# Mutating a minibinder against holo-[acyl-carrier-protein] synthase

The target was bacterial holo-[acyl-carrier-protein] synthase.

Target sequence: MILGIGTDILEIKRIKKVFNSEKKLSRIFTEKEIFKSKGKIESLAGYFSSKESFSKALGTGIGEISFKDIEIKNTSLGKPYIKSEKLDKKIKEVFETKNNKVHLSITHSKEYVVTMVIIEGEYK

Starting binder sequence: EPKLEIKENDTIEEVAKKIRKYYDYYFGPGKPITPYAYLQFAYIENEKIDDLAYKAYQKLLKEQ

This is the structural model for those sequences.
């Protein structure tokens, strides 16, 4: 059962303009996310947009779940995903469900990034 | 185009109210704070105002 859907579109250069220091970057991104970006602003834009899409799919915003808790990870083949025990616990709390899954897709052009998050699970 | 105006002598509570009011204007009252709320002030270059805004934002998150 689909519990929530979140989408986001973000102008990549807005992220460059806004996150112009390591101090500001470290407020939002984990050290792993910053390292993986390799200085590519489009990667950081993808991570930020993914956090927004997850927050929209969850429907409660952020707070107890921080920016850094919504960490974009990669498989050995480079596929992005979102998974953690803290996020799973929050999803179960919000939707009163079990066996939850989070799906993430990131795409971008030269100027924009688009992301989608789908949260699915089983009602108890 | 509305802008968030934060002064160096604002209290954390005053700034939190300004951020909430600005966010509510764009997304409607009572909407939960998302990552996009941060973008409303993340462009601030004055370090004192930037730090104050971030602390106020964190206060809003704790209340959520």
């Amino acid at each position: 059962m689909i519990l929530g859907i979140g989408t986001d579109i973000l102008e990549i250069k807005r992220i460059k303009k806004v996150f112009n220091s390591e101090k500001k970057l470290s407020r939002i991104f984990t050290e792993k996310e910053i390292f993986k970006s390799k200085g590519k602003i489009e990667s950081l834009a993808g991570y930020f947009s993914s956090k927004e899409s997850f927050s929209k799919a969850l429907g409660t915003g952020i707070g107890e779940i921080s920016f850094k808790d919504i960490e974009i990870k990669n498989t050995s083949l480079g596929k992005p995903y979102i998974k953690s025990e803290k996020l799973d616990k929050k999803i179960k709390e919000v939707f009163e469900t079990k066996n939850n899954k989070v799906h993430l897709s990131i795409t971008h052009s030269k100027e924009y990034v688009v992301t989608m998050v789908i949260i699915e699970g089983e009602y108890k | 185009e509305p802008k968030l105006e934060i002064k160096e002598n604002d209290t954390i509570e005053e700034v939190a109210k300004k951020i909430r009011k600005y966010y509510d204007y764009y997304f409607g009252p009572g909407k939960p704070i998302t990552p996009y709320a941060y973008l409303q002030f993340a462009y601030i270059e004055n370090e004192k105002i930037d730090d104050l805004a971030y602390k106020a934002y964190q206060k809003l998150l704790k209340e959520q």

All structures and outcomes here were predicted by a model rather than measured, and real binding may differ.

## Round 1

Phenylalanine in place of Tyr54 and isoleucine in place of Leu61, both in the binder's third helix, were predicted to be helpful. Phe54 lay against target Arg27 as tyrosine had, suggesting that the ring sufficed without its hydroxyl. Ile61 kept the hydrophobic contact with target Ile62 and also reached neighbouring Gly63, although binder Leu39 lost target Phe19. This variant became the parent sequence.

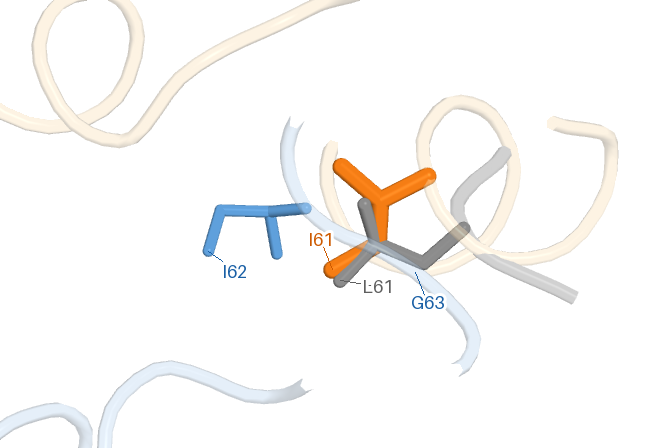
Isoleucine in place of Leu61 beside target Ile62 and Gly63, with the old side chain gray, the new one orange and target residues blue. Throughout, dashed lines are the polar contacts of just the one model drawn; a bond that most other predictions lack is treated as absent in the text.

## Round 2

With isoleucine in place of Pro32 and glutamine in place of Tyr36, the binder came out far behind in the prediction. Pro32, in a loop, had rested on target Thr60, while Tyr36, in the second helix, had hydrogen-bonded to target Arg14 and, through the backbone, Glu52. The variant could not be placed reliably, leaving the cause unclear.

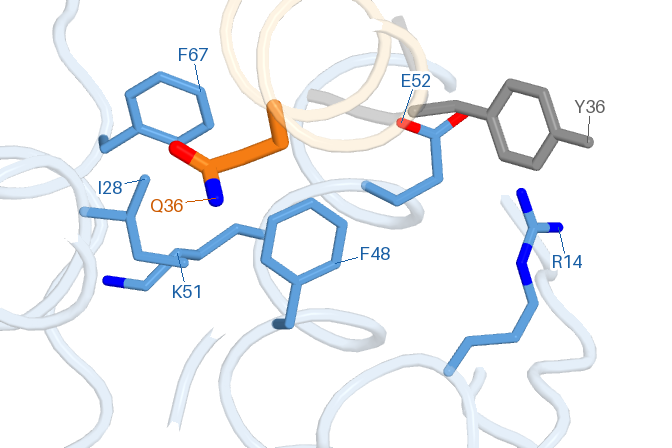
Glutamine in place of Tyr36, overlaid on the parent's pose near target Arg14 and Glu52.

## Round 3

Phenylalanine in place of Tyr38, together with glutamine in place of Asp50, was predicted to be very harmful. Tyr38 had nestled against target Ile28 and Phe67, and Asp50 had formed a salt bridge with target Arg27. No dependable arrangement of the complex emerged. The missing hydroxyl, the missing charge or both could have been responsible.

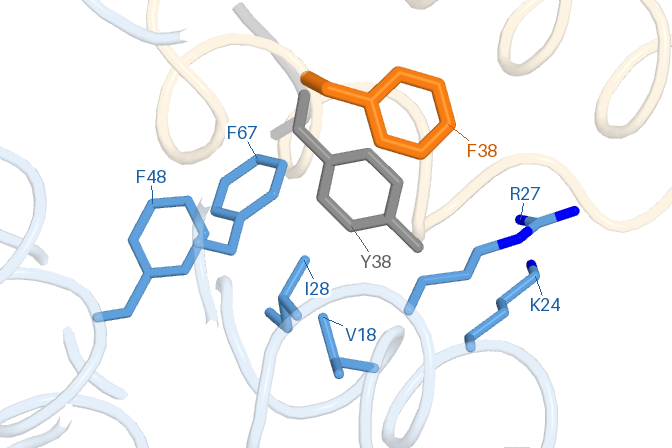
Phenylalanine in place of Tyr38, overlaid on the parent's pose near target Arg27, Ile28 and Phe67.

## Round 4

Tryptophan in place of Glu1 and aspartate in place of Glu47 were predicted to be harmless, leaving the design about level. Glu1 had paired with target Arg14, whereas tryptophan found no lasting partner. Glu47 had paired with target Lys23, which the shorter aspartate only grazed. Both salt bridges therefore seemed dispensable, but the parent sequence was retained.

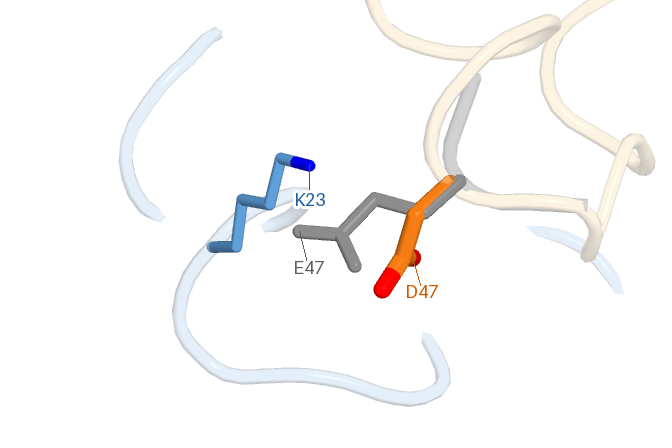
Aspartate in place of Glu47 beside target Lys23.

## Round 5

A variant carrying phenylalanine in place of Tyr38 and lysine in place of Ala42 fell far behind in the prediction. In the parent sequence, Tyr38 met target Ile28 and Phe67, while Ala42 sat against target Val18 and made a backbone hydrogen bond to target Lys24. The variant's position was uncertain. A long, positive side chain may have suited that spot poorly, but the Tyr38 mutation could also explain the result.

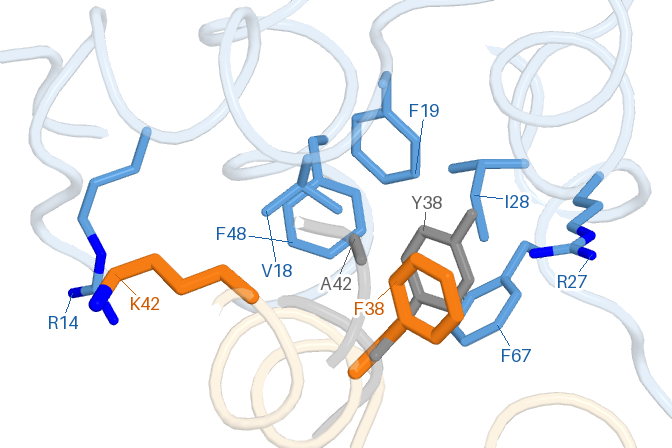
Phenylalanine in place of Tyr38 and lysine in place of Ala42, near target Val18, Ile28 and Phe67.

## Round 6

Combining isoleucine in place of Pro32, glutamine in place of Tyr36 and asparagine in place of Asp50 was predicted to be harmful. Ile32 still touched target Thr60. Gln36 hydrogen-bonded to target Asp8 instead of Arg14, and Asn50 reduced the salt bridge with target Arg27 to a hydrogen bond. Backbone hydrogen bonds from binder Ile33 to target Ile62 and from binder Ala42 to target Lys24 disappeared, suggesting that the binder's loops had shifted.

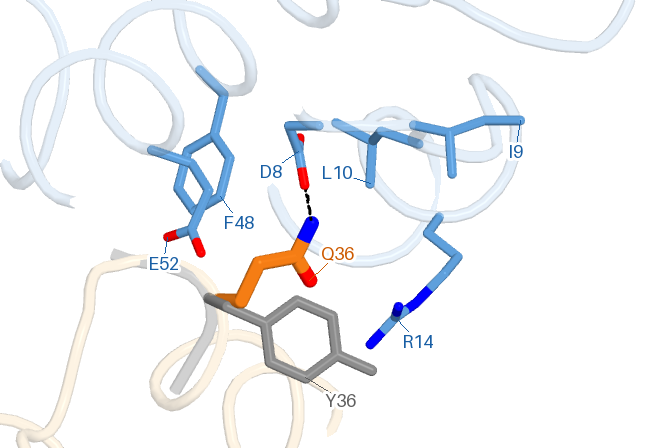
Glutamine in place of Tyr36 near target Asp8, Arg14 and Glu52.

## Round 7

The binder received methionine in place of Glu1, isoleucine in place of Tyr36 and tryptophan in place of Tyr38, and came out behind in the prediction. Positions 1 and 36 both gave up polar links to target Arg14. Trp38 kept target Ile28 but lost Phe67, so the larger ring may have fitted poorly between them. Binder Ala42 also lost its backbone bond to target Lys24.

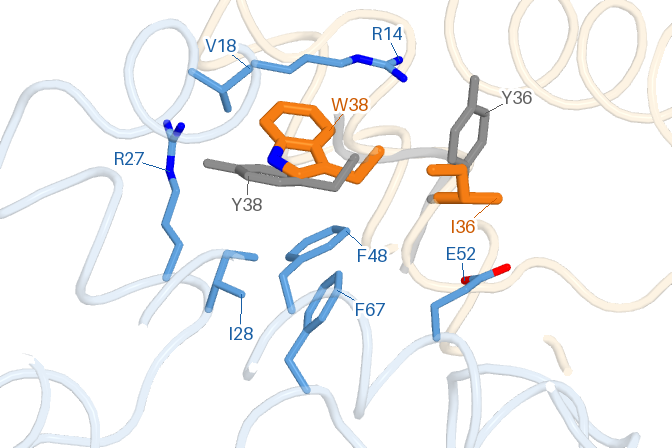
Tryptophan in place of Tyr38 and isoleucine in place of Tyr36, near target Arg14, Ile28, Glu52 and Phe67.

## Round 8

On its own, asparagine in place of Asp50 was predicted to be very harmful. The nearly identical shape lacked the charge that had paired with target Arg27, and the model found no convincing placement. This parent sequence apparently relied on that salt bridge, although Asn50 had held a hydrogen bond in round 6, so the need seemed to depend on other residues.

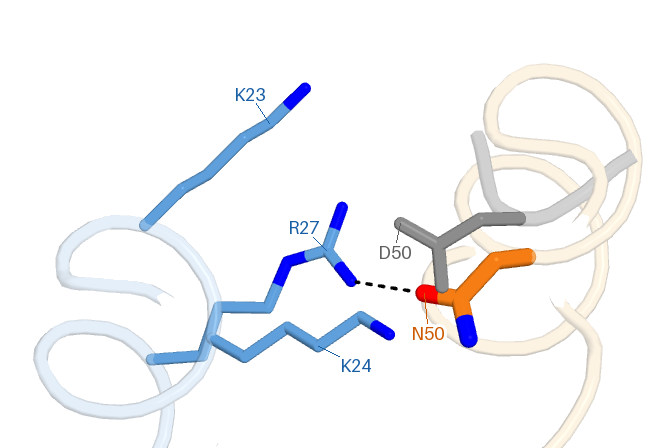
Asparagine in place of Asp50 near target Lys23, Lys24 and Arg27.

## Round 9

Aspartate in place of Glu45, glutamate in place of Asp51 and methionine in place of Ile61 put the design far behind in the prediction. Position 45 had no stable partner either way. Asp51 had bridged target Lys23 and Arg27, but glutamate held only Arg27. Met61 kept target Ile62 and lost Gly63, while binder Ile33, Pro35 and Gln64 all lost interactions with target Ile62. New packing elsewhere, including binder Phe54 against target Phe67, apparently could not compensate.

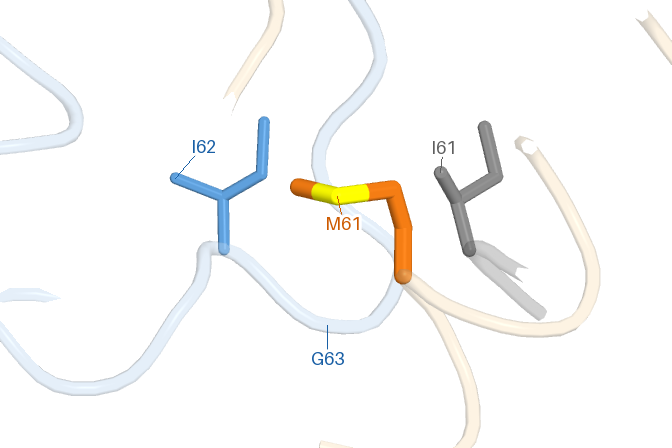
Methionine in place of Ile61 beside target Ile62 and Gly63.

## Round 10

Asparagine in place of Ile33 with leucine in place of Ile61 was predicted to be strongly harmful. Both original residues had engaged target Ile62, and the variant had no trustworthy pose. Because leucine had been accommodated in the starting design, suspicion fell on Asn33. Its polar side chain may have unsettled the loop that supplied the backbone hydrogen bond.

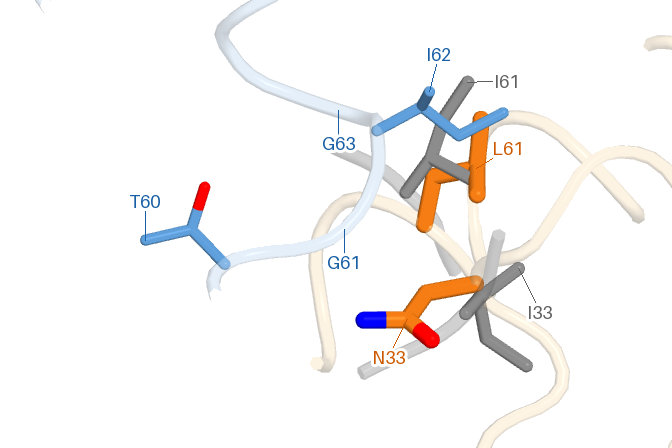
Asparagine in place of Ile33 and leucine in place of Ile61, beside target residues Thr60 to Gly63.

## Round 11

Tyrosine in place of Phe27, glutamate in place of Leu39 and threonine in place of Asp50 together came out far behind in the prediction. Phe27 had made no regular target contact, but Leu39 had leaned on target Arg14 and Phe48, and Asp50 had paired with target Arg27. The complex was left unresolved. Putting charge against an aromatic ring and removing a salt bridge were both plausible costs.

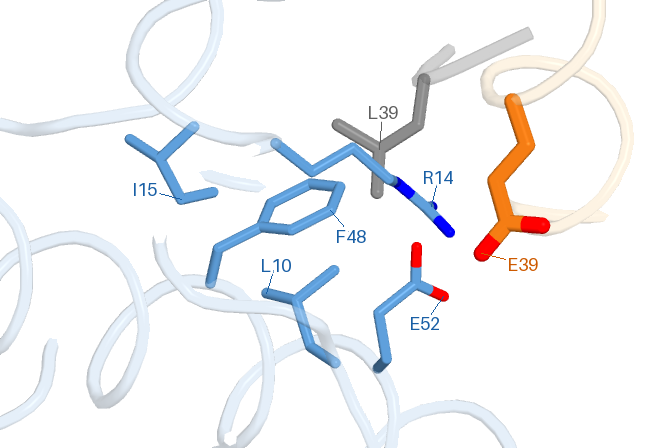
Glutamate in place of Leu39 near target Arg14, Phe48 and Glu52.

## Round 12

Glutamine in place of Tyr36, glutamate in place of Tyr43 and asparagine in place of Asp50 together came out ahead in the prediction. Glu43 preserved tyrosine's contact with target Lys17 and added a salt bridge to target Arg14, which position 36 had released. Gln36 retained the backbone bond to target Glu52, and Asn50 hydrogen-bonded to target Arg27. Binder Tyr38 gained target Phe48, while target Lys24 exchanged backbone bonds with binder Ala42 and Ile44 for a salt bridge with binder Glu47.

An acid facing this basic patch may have offset the charge lost at position 50, though Glu43 was never tested alone. All three mutations entered the parent sequence.

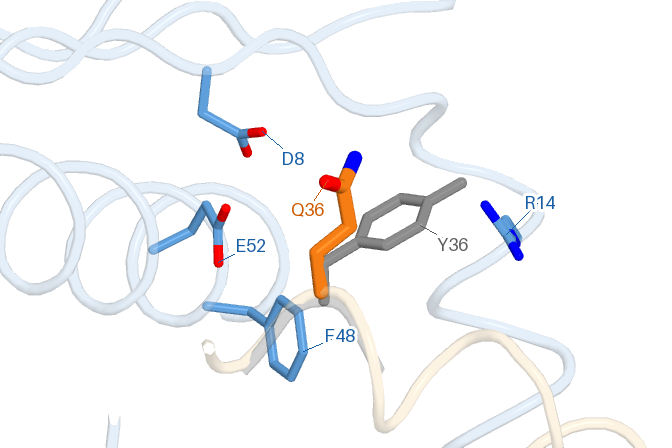
Glutamine in place of Tyr36 near target Asp8, Arg14, Phe48 and Glu52.

## Round 13

The single mutation of glutamine in place of Leu39 was predicted to be severely harmful. Leucine had packed against target Phe48 and Arg14, with a backbone hydrogen bond to the latter. With a polar amide of similar size there, the binder could no longer be positioned with confidence, suggesting that this site needed a hydrophobic side chain.

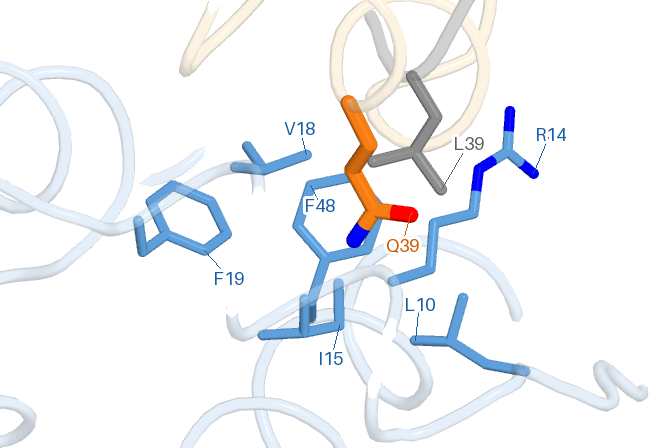
Glutamine in place of Leu39, overlaid on the parent's pose near target Arg14, Val18 and Phe48.

## Round 14

With tryptophan in place of Ala42 and tyrosine in place of Phe54, the design dropped far behind in the prediction. Ala42 had touched target Val18, and Phe54 target Arg27; the variant's contacts could not be established. Tyr54 had fitted in the starting design, so crowding by the bulky tryptophan seemed the likelier cause.

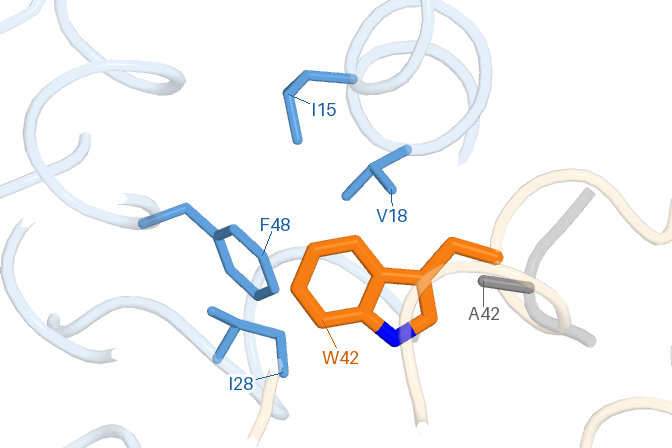
Tryptophan in place of Ala42 near target Ile15, Val18, Ile28 and Phe48.

## Round 15

Phenylalanine in place of Tyr57 was predicted to be helpful. Either ring rested against target Phe67, so the contacts did not explain the gain. Removing a hydroxyl may simply have made the ring easier to bury against a nonpolar neighbour. The mutation was carried into the parent sequence.

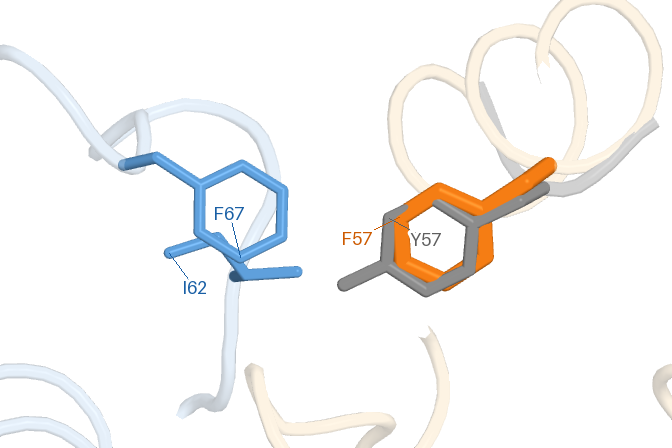
Phenylalanine in place of Tyr57 beside target Ile62 and Phe67.

## Round 16

Pairing isoleucine in place of Pro32 with arginine in place of Gln40 was predicted to be very harmful. Position 32 still met target Thr60, and position 40 still only brushed target Arg14. However, binder Ile33 lost its backbone bond to target Ile62, and binder Pro35 left target Phe48 and Lys51. A new hydrogen bond from binder Gln36 to target Asp8 seemed a poor exchange.

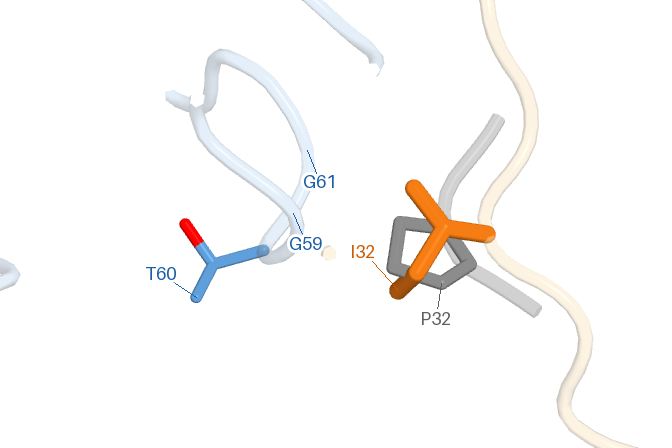
Isoleucine in place of Pro32 beside target Gly59, Thr60 and Gly61.

## Round 17

Isoleucine in place of Ala37, serine in place of Ala42 and alanine in place of Phe57 left the binder far behind in the prediction. Position 37 still lacked a consistent partner, Ser42 shifted from target Val18 to Lys17, and Ala57 no longer reached target Phe67. Binder Ile61 picked up that phenylalanine, but binder Ile33 and Pro35 lost their hold on target Ile62. Losing the ring may have driven this rearrangement, though its effect was not isolated.

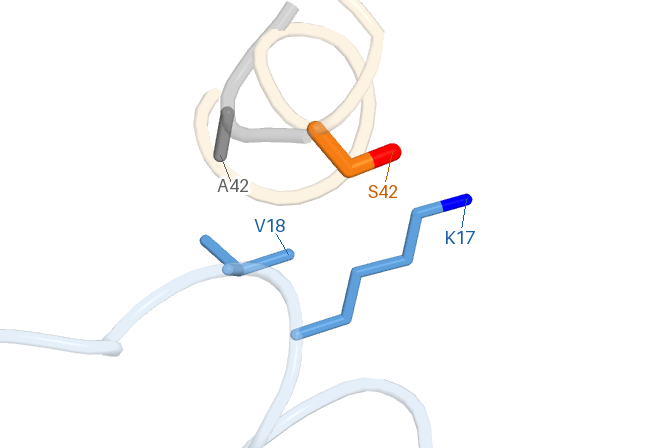
Serine in place of Ala42 beside target Lys17 and Val18.

## Round 18

Isoleucine in place of Pro32 and tryptophan in place of Phe41 were predicted to be highly harmful. Neither ring at position 41 engaged the target steadily, and Ile32 stayed on target Thr60. The contacts gained and lost matched those in round 16. This pointed to the shared mutation: proline's rigid ring probably held the loop in shape for backbone pairing with target Ile62.

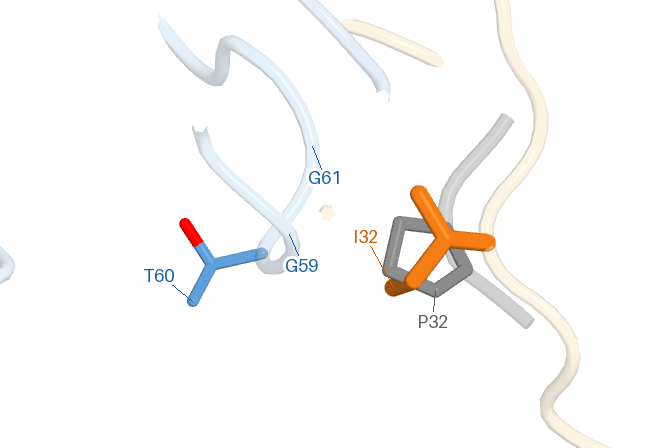
Isoleucine in place of Pro32 alongside target Gly59, Thr60 and Gly61.

## What the predictions favored

The best design was the parent sequence established in round 15, which came out far ahead of the start in the prediction. It carried Gln36, Glu43, Asn50, Phe54, Phe57 and Ile61.

Final binder sequence: EPKLEIKENDTIEEVAKKIRKYYDYYFGPGKPITPQAYLQFAEIENEKINDLAFKAFQKLIKEQ

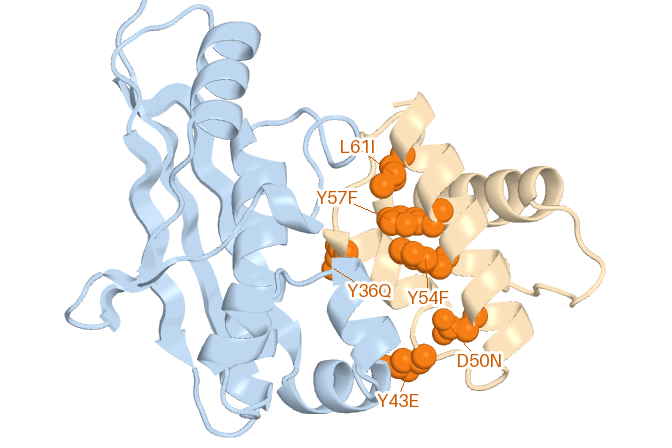
The final complex, with the target pale blue, the binder pale orange and side chains that differ from the start as orange spheres.

The predictions favored a hydrophobic centre, with binder Pro35, Tyr38 and Leu39 together covering target Val18, Ile28, Phe48 and Phe67. Around it, they preferred a small alanine at binder position 42, phenylalanines at 54 and 57, and a branched isoleucine at 61. Among the retained mutations, only Phe57 was predicted to help by itself.

They also favored keeping the binder's Pro32, Ile33 and Thr34 loop, which hydrogen-bonded to target Ile62 and Glu52. Every variant seen to lose the backbone bond to target Ile62 fell behind. Facing the target's basic Arg14, Lys23, Lys24 and Arg27, the preferred binder offered acids at 43, 47 and 51. Neutral Asn50 came out ahead only alongside Gln36 and Glu43.

The clearest changes to avoid, as modelled, were a polar residue at binder position 39 and removal of the charge at 50 on its own. Combined mutations also argued against replacing Pro32, Ile33 or Tyr38, enlarging Ala42, and stripping the ring from position 57.